Substitutions in a nanobody directed at a Thermobifida GntR-type protein

The nanobody covers a patch of an HTH gntR-type domain-containing protein from Thermobifida, formed by the extended N-terminal segment and neighbouring helices. This surface mixes nonpolar side chains with several acidic ones. All structures and binding effects described here come from computation, not experiment.

Target sequence: MEWTVPSDRYGPDTDIDAEAADPVWVQLASILAARIVAGRYQRGRVIPSENQVIGEFGVARSTVRKAVKLLVEEGLVRTVHGRGSYVREDLDV

Starting nanobody: QVQLQESGGGLVQAGGSLRLSCAVSGISFPLRRMYWYRQAPGKQRELVAIILILGITKYADSAKGRFTISRDNTKNTVYLQMDNLKPEDTAVYYCNARRLDDSYWGQGTQVTVSS

Computed backbone of the complex, before any changes:
């Protein structure tokens, strides 16, 4: 069973547009999800830290936290206290 | 009161198409992962398709290339487009809405595919 990313709106390399109708945290969550589905962030491995995401996308820490929380709720990652957020090996939904 | 109401099932010949709908009321639809399951007589219920809050989809191997799940948050409805139907697709199809720990099921809609 394979995951399919949403169509054209968000891919692994989409730039955030602060003027778009979608909230920035939704855009960020969608981009990170696309990277997980594409395998850029490998199963069982950590996704970039909050500081790395802030640095790459130029967004507030609270925005990153909202986006990662959605990824956890979607079953794409799990948070390991003190270690970071990891792509789930089973991608359980 | 929460309601998930499936529709669009029926009798169709092999090779035909059906579009199932599941209208959701009484809960916040846009924040829910949506699932289609099916259960044939004498068999266990099996996952058919998933659509997440972000629109990411996943399909059972038996459904890939023939079925398409979609959602319309403005109508609080999830759809399952079923093409090139086969007799083995005969089942009751259920929609399921999940958020965190809660889960709601519809009553199901019968799909019968004749050879």
């Amino acid at each position: 069973m394979e995951w399919t990313v949403p169509s054209d709106r968000y891919g692994p390399d989409t730039d955030i547009d602060a003027e778009a109708a979608d909230p920035v945290w939704v855009q960020l969550a969608s981009i990170l999800a696309a990277r997980i589905v594409a395998g850029r962030y490998q199963r069982g491995r950590v996704i970039p830290s909050e500081n790395q995401v802030i640095g790459e996308f130029g967004v507030a820490r609270s925005t990153v936290r909202k986006a990662v929380k959605l990824l956890v709720e979607e079953g794409l990652v799990r948070t390991v206290h003190g270690r970071g957020s990891y792509v789930r090996e089973d991608l359980d939904v | 009161q929460v309601q998930l109401q499936e529709s669009g099932g029926g009798l169709v010949q092999a090779g035909g198409s059906l579009r199932l709908s599941c209208a959701v009321s009484g809960i916040s639809f846009p924040l829910r992962r949506m699932y289609w399951y099916r259960q044939a007589p004498g068999k266990q219920r099996e996952l058919v398709a998933i659509i997440l809050i972000l629109g990411i989809t996943k399909y059972a191997d038996s459904a890939k290339g023939r079925f398409t799940i979609s959602r319309d948050n403005t109508k609080n409805t999830v759809y399952l487009q079923m093409d090139n139907l086969k007799p083995e697709d005969t089942a009751v199809y259920y929609c399921n809405a999940r958020r965190l720990d809660d889960s709601y099921w519809g009553q199901g809609t019968q799909v019968t595919v004749s050879s």

Residues are numbered sequentially along each chain, without an antibody numbering scheme. The starting nanobody binds mainly through CDR2 in the model: Ile50, Leu52 and Ile56 gather around target Trp3, while Ile53 and Leu54 reach target Leu70 and Glu74. Each candidate is built on, and compared with, the current lead, initially this starting design.

G55Y, in CDR2, is expected to help. Glycine only grazes target Thr4 and Pro6, whereas tyrosine lies against target Arg9, Tyr10 and Asp22 and hydrogen-bonds to Asp22. A large ring with a polar tip plausibly suits this partly charged surface. Binder Arg33 also gains a salt bridge to target Glu74, although Ile53 loses contact with that residue. This candidate becomes the current lead.

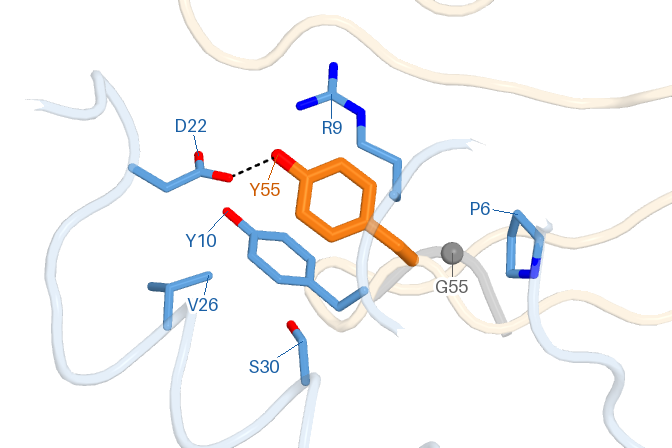
G55Y near target Arg9, Tyr10 and Asp22, with the old side chain gray, the new one orange and target residues blue. Dashes in these pictures mark polar contacts in a single prediction; the description keeps to bonds found in a majority of the models.

T57Y, also in CDR2, is expected to help as well. The backbone hydrogen bond to target Thr4 persists, while threonine's additional bond to that residue disappears. The nanobody repositions, bringing its Leu31 against target Trp25, Val26 and Leu70 and drawing Leu54 away from target Ala29 and Ala33. Since tyrosine adds no contact of its own, the benefit may be indirect. The substitution is carried forward.

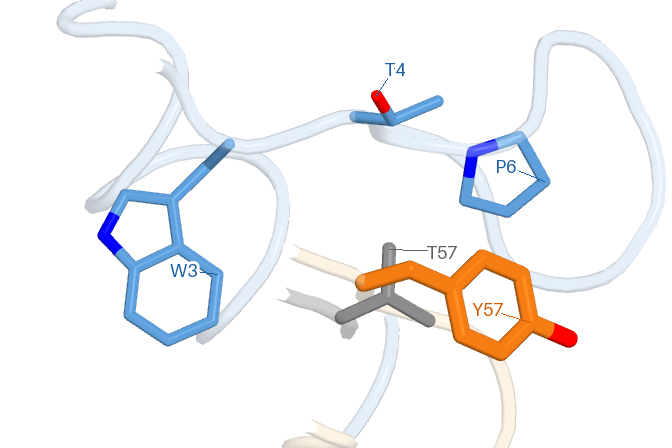
T57Y beside target Trp3, Thr4 and Pro6.

Y55D is expected to hurt substantially. In the current lead, Tyr55 rests against target Pro6, Arg9 and Tyr10, and its hydrogen bond now goes to Arg9. With aspartate, the model finds no reliable binding arrangement, so no new contacts can be assigned.

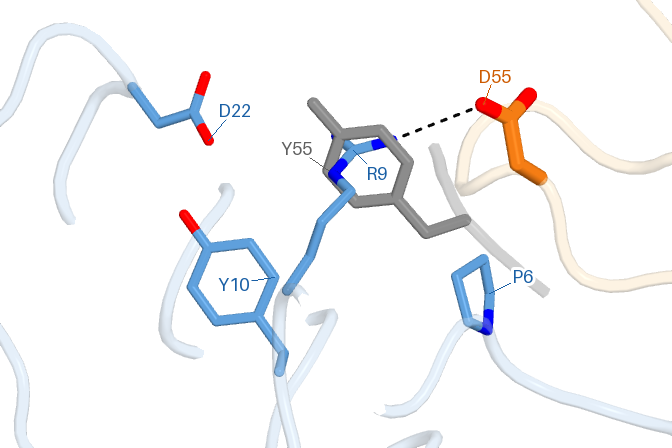
Y55D with target Pro6, Arg9, Tyr10 and Asp22.

With Y55F, binding is expected to suffer badly. Phenylalanine still meets target Pro6, Arg9 and Tyr10 and also reaches Asp22, but it cannot form the hydrogen bond to Arg9. The ring alone appears insufficient, which suggests that the hydroxyl matters among these polar neighbours.

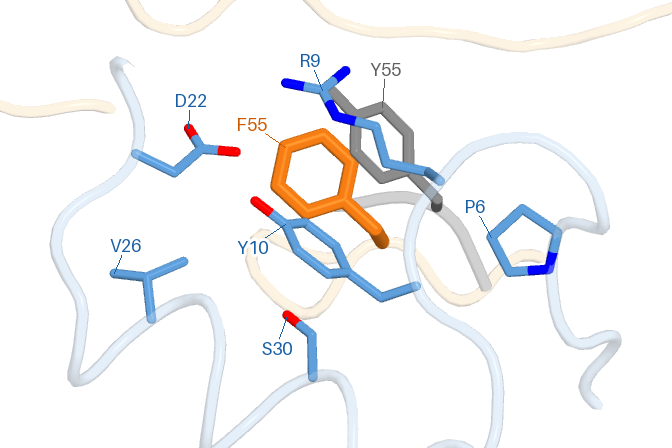
Y55F among target Pro6, Arg9, Tyr10 and Asp22.

The CDR1 pair S28D+L31F is expected to help. Neither serine nor aspartate at position 28 holds a lasting contact with the target. Phe31 keeps leucine's contacts with target Trp25 and Val26 but gives up Leu70. An aromatic ring may fit well beside the tryptophan, though neither substitution can be credited separately. Both enter the current lead.

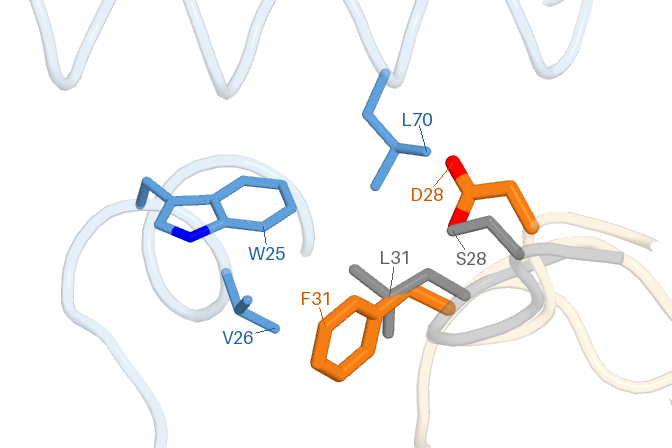
S28D+L31F, shown with target Trp25, Val26 and Leu70.

On this updated background, Y55D is again expected to hurt severely. Aspartate only brushes target Thr4 and Pro6, forfeiting tyrosine's contacts with Arg9 and Tyr10, and binder Leu52 loses target Leu76. Although its charge could complement Arg9, aspartate is probably too short to replace the ring and hydroxyl.

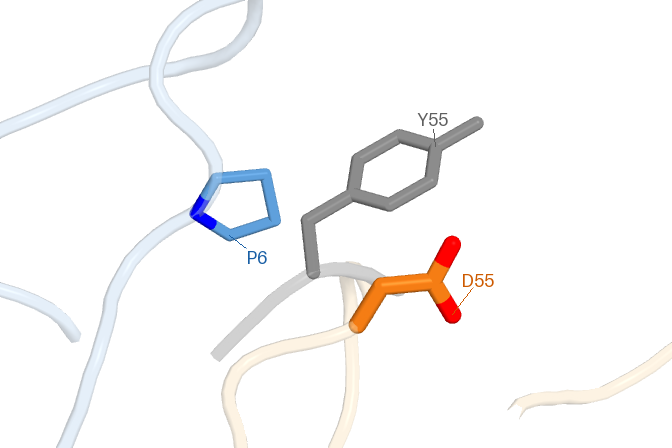
Y55D near target Pro6, with the old binder superimposed on the new pose.

R32Y, in CDR1, is expected to hurt greatly. Arginine forms a salt bridge with target Glu74, whereas tyrosine finds no stable partner. The nanobody moves, and its Arg33 loses hydrogen bonds to Glu74 while Phe31 leaves target Val26. The bulky ring may be difficult to accommodate here.

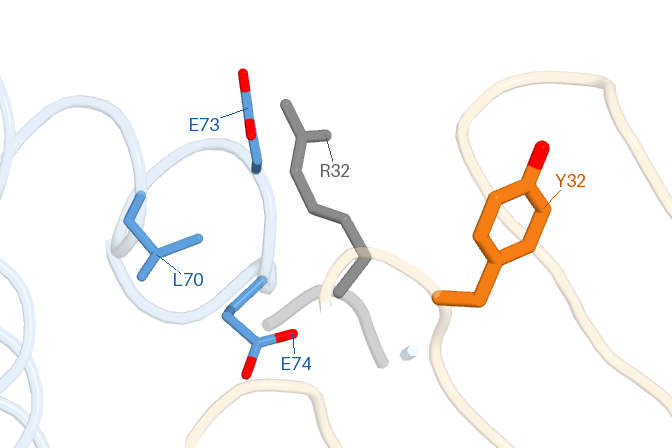
R32Y beside target Leu70, Glu73 and Glu74.

A large penalty is expected from F29S, although neither residue at this CDR1 position consistently touches the target. Nearby, binder Phe31 loses target Trp25 and Val26, while Leu54 moves toward target Ala29 and Ser30. Phe29 may support the shape of its loop, but direct contacts do not explain the result.

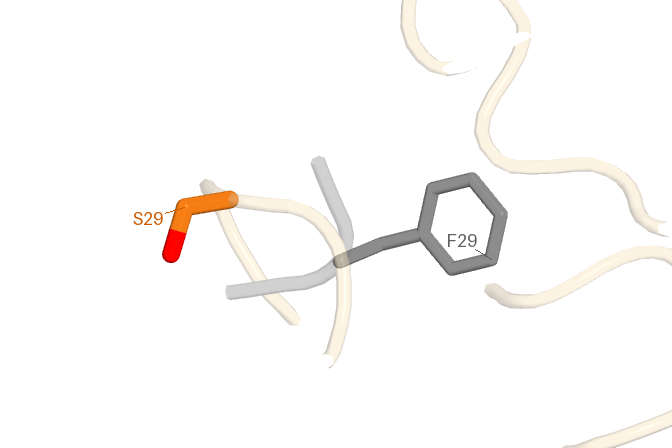
F29S, with the old binder superimposed on the new pose and no target residue close enough to draw.

Y57Q is expected to hurt considerably. Glutamine retains the backbone bond to target Thr4, adds another hydrogen bond there and touches Pro6. Elsewhere, however, binder Phe31 loses target Val26 and Leu52 loses target Leu76. As with threonine, extra local bonding does not match tyrosine, whose advantage may lie in how it seats the nanobody.

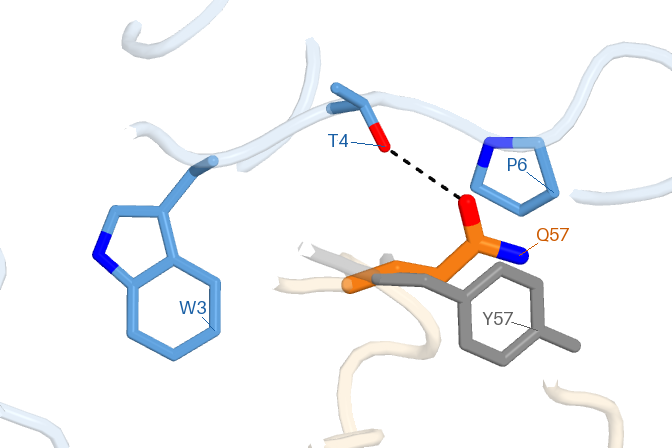
Y57Q beside target Trp3, Thr4 and Pro6.

Together, L52I+R98K are expected to hurt. In CDR2, Leu52 spans target Trp3, Glu74 and Leu76, and isoleucine keeps only the first two. Position 98, in CDR3, has no persistent target contact as either arginine or lysine. This candidate alone cannot apportion the loss between the two substitutions.

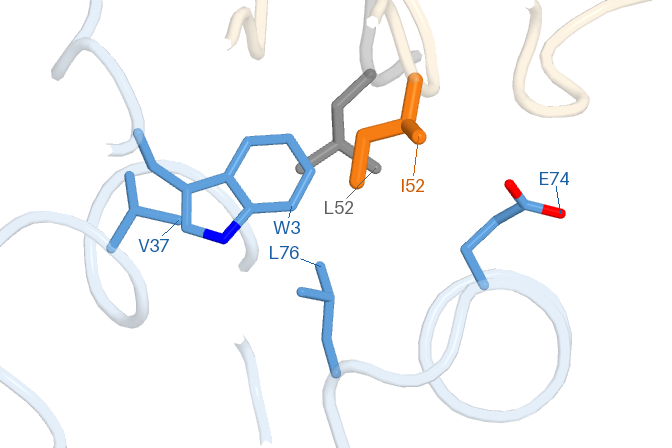
L52I with target Trp3, Val37, Glu74 and Leu76.

L52I by itself is expected to hurt sharply. Here isoleucine keeps target Trp3 and Leu76 but misses Glu74, and binder Ile53 loses target Ala29. In both candidates isoleucine reaches only two of leucine's three partners, perhaps because it branches closer to the backbone. The contacts leave unclear why the penalty is milder alongside R98K.

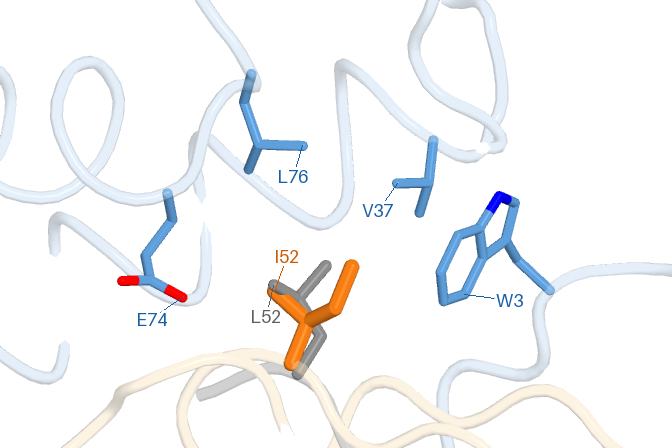
L52I alone, with target Trp3, Val37, Glu74 and Leu76.

I56L, in CDR2, is expected to hurt. Leucine retains target Trp3 and Ala33 and exchanges Ala34 for Val5 and Val37. Meanwhile, binder Phe31 separates from target Trp25 and Val26, and Arg33 loses its backbone bond to target Glu74. The different branching may fit locally at the expense of CDR1's placement.

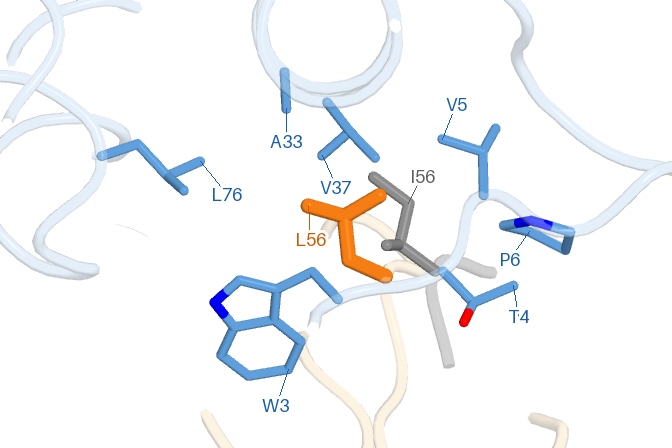
I56L among target Trp3, Val5, Ala33 and Val37.

For L52V, the expected harm is large. Valine touches only target Trp3, losing both Glu74 and Leu76. Like isoleucine it branches near the backbone, and it is shorter still, supporting the inference that this site needs leucine's shape and reach as well as its hydrophobicity.

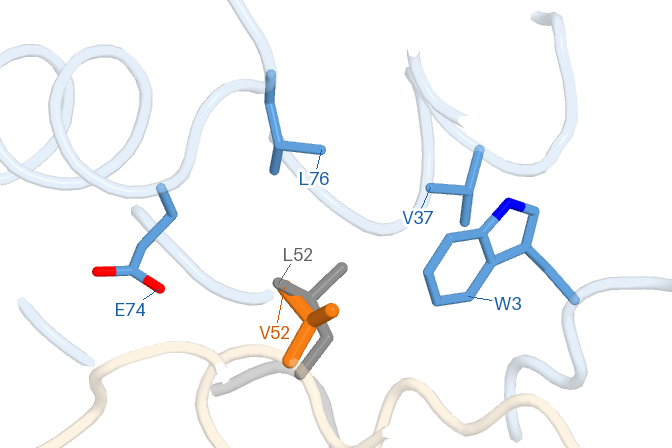
L52V with target Trp3, Val37, Glu74 and Leu76.

R33I, in CDR1, is expected to hurt markedly. Arg33 hydrogen-bonds to target Glu74 through its own backbone and also bonds to the Glu74 backbone. Isoleucine keeps only the former bond, while leaning against target Glu74 and Leu76. The nanobody reorients, pulling its Ile50 from target Trp3 and framework Leu47 from target Met1. Nonpolar contact seems a poor replacement for arginine's hydrogen bonding.

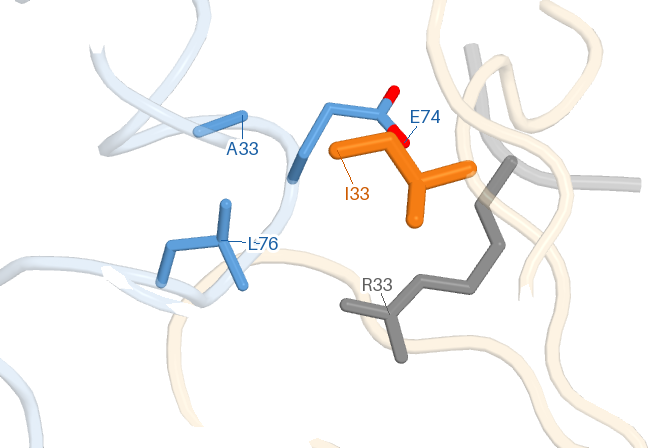
R33I near target Ala33, Glu74 and Leu76.

R33N is also expected to hurt heavily. Asparagine hydrogen-bonds to target Glu74 but reproduces neither of the original bonds. The binding orientation changes, Arg32 loses its salt bridge, and Leu52 leaves target Leu76. Polarity alone therefore seems inadequate, and arginine's length or charge may be needed.

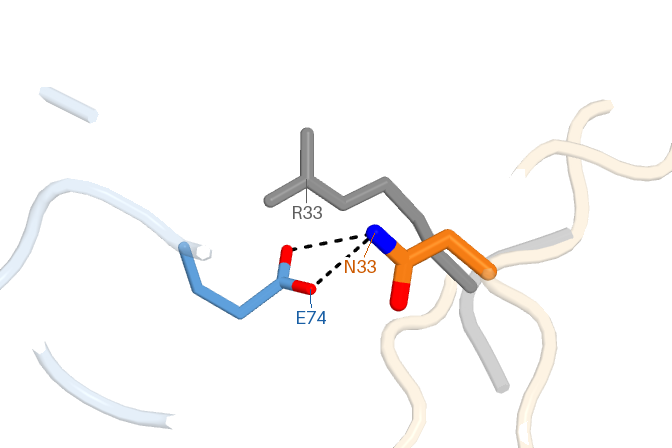
R33N beside target Glu74, with the old binder superimposed on the new pose.

R32N is expected to make little difference. Asparagine gives up the salt bridge and only skims target Leu70, Glu73 and Glu74. Binder Phe31 loses target Trp25 and Val26, but Phe29 reaches Trp25 and Leu54 gains target Ala29 and Ser30, possibly compensating. The salt bridge thus appears dispensable, and its loss alone is unlikely to explain the R32Y result. The current lead is unchanged.

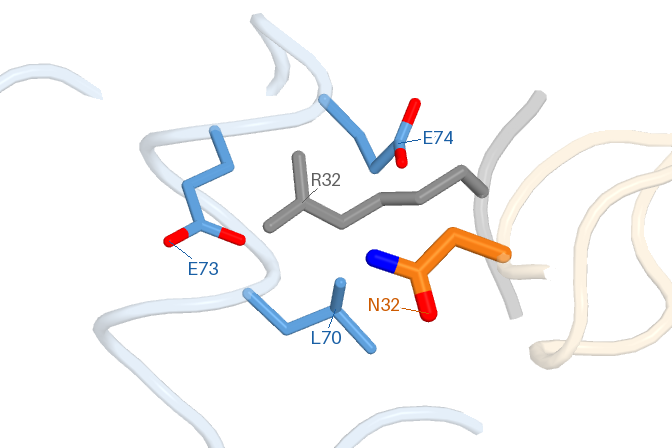
R32N beside target Leu70, Glu73 and Glu74.

L52I+L54G is expected to hurt substantially. Ile52 retains only target Trp3, while Gly54 loses leucine's contact with target Val26 and merely approaches Ser30. Binder Ile53 gains target Ala33, Leu71 and Glu74, apparently without making up the difference. Because L52I is already strongly unfavorable alone, glycine's contribution remains uncertain.

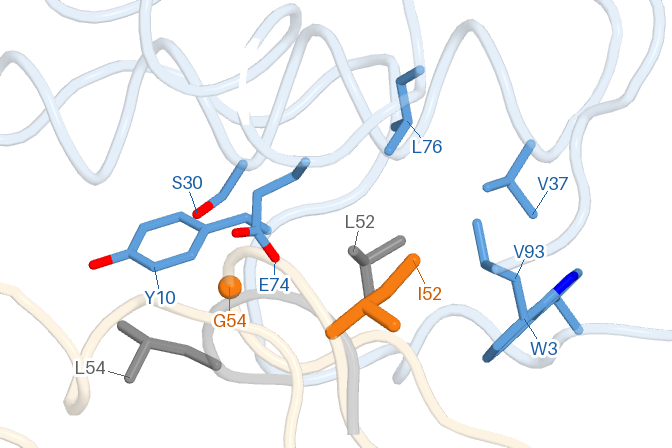
L52I+L54G with target Trp3, Ser30, Glu74 and Leu76.

The best design overall is S28D+L31F+G55Y+T57Y. It is predicted to bind far better than the starting nanobody, and its interface is modelled with confidence.

Final nanobody: QVQLQESGGGLVQAGGSLRLSCAVSGIDFPFRRMYWYRQAPGKQRELVAIILILYIYKYADSAKGRFTISRDNTKNTVYLQMDNLKPEDTAVYYCNARRLDDSYWGQGTQVTVSS

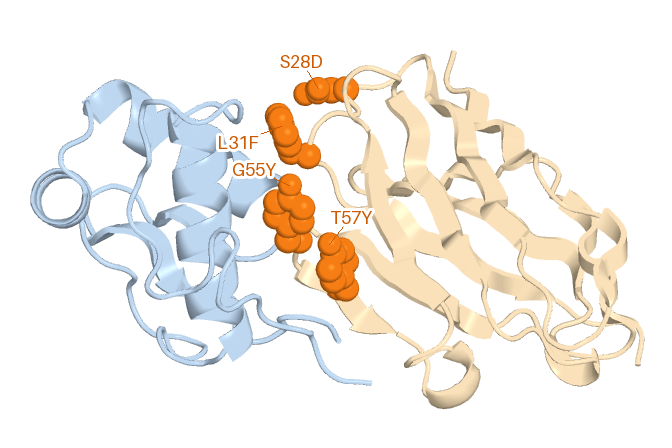
The final complex, with the target pale blue, the binder pale orange and side chains that differ from the start as orange spheres.

Against this target, the predictions favor a hydrophobic CDR2 cluster around target Trp3, with leucine at binder position 52 extending to target Glu74 and Leu76, and isoleucine at 56 meeting target Ala33 and Ala34. They favor tyrosine at 55, offering both a ring and a hydroxyl near target Arg9 and Tyr10, and tyrosine at 57, whose backbone pairs with target Thr4. In CDR1, they favor Arg33 bonded to target Glu74, retention of Phe29, and Phe31 against target Trp25 and Val26, the last supported only together with Asp28. Position 32 accepts arginine or asparagine. The predictions argue against isoleucine or valine at 52, aspartate or phenylalanine at 55, leucine at 56, glutamine at 57, serine at 29, tyrosine at 32, and isoleucine or asparagine at 33.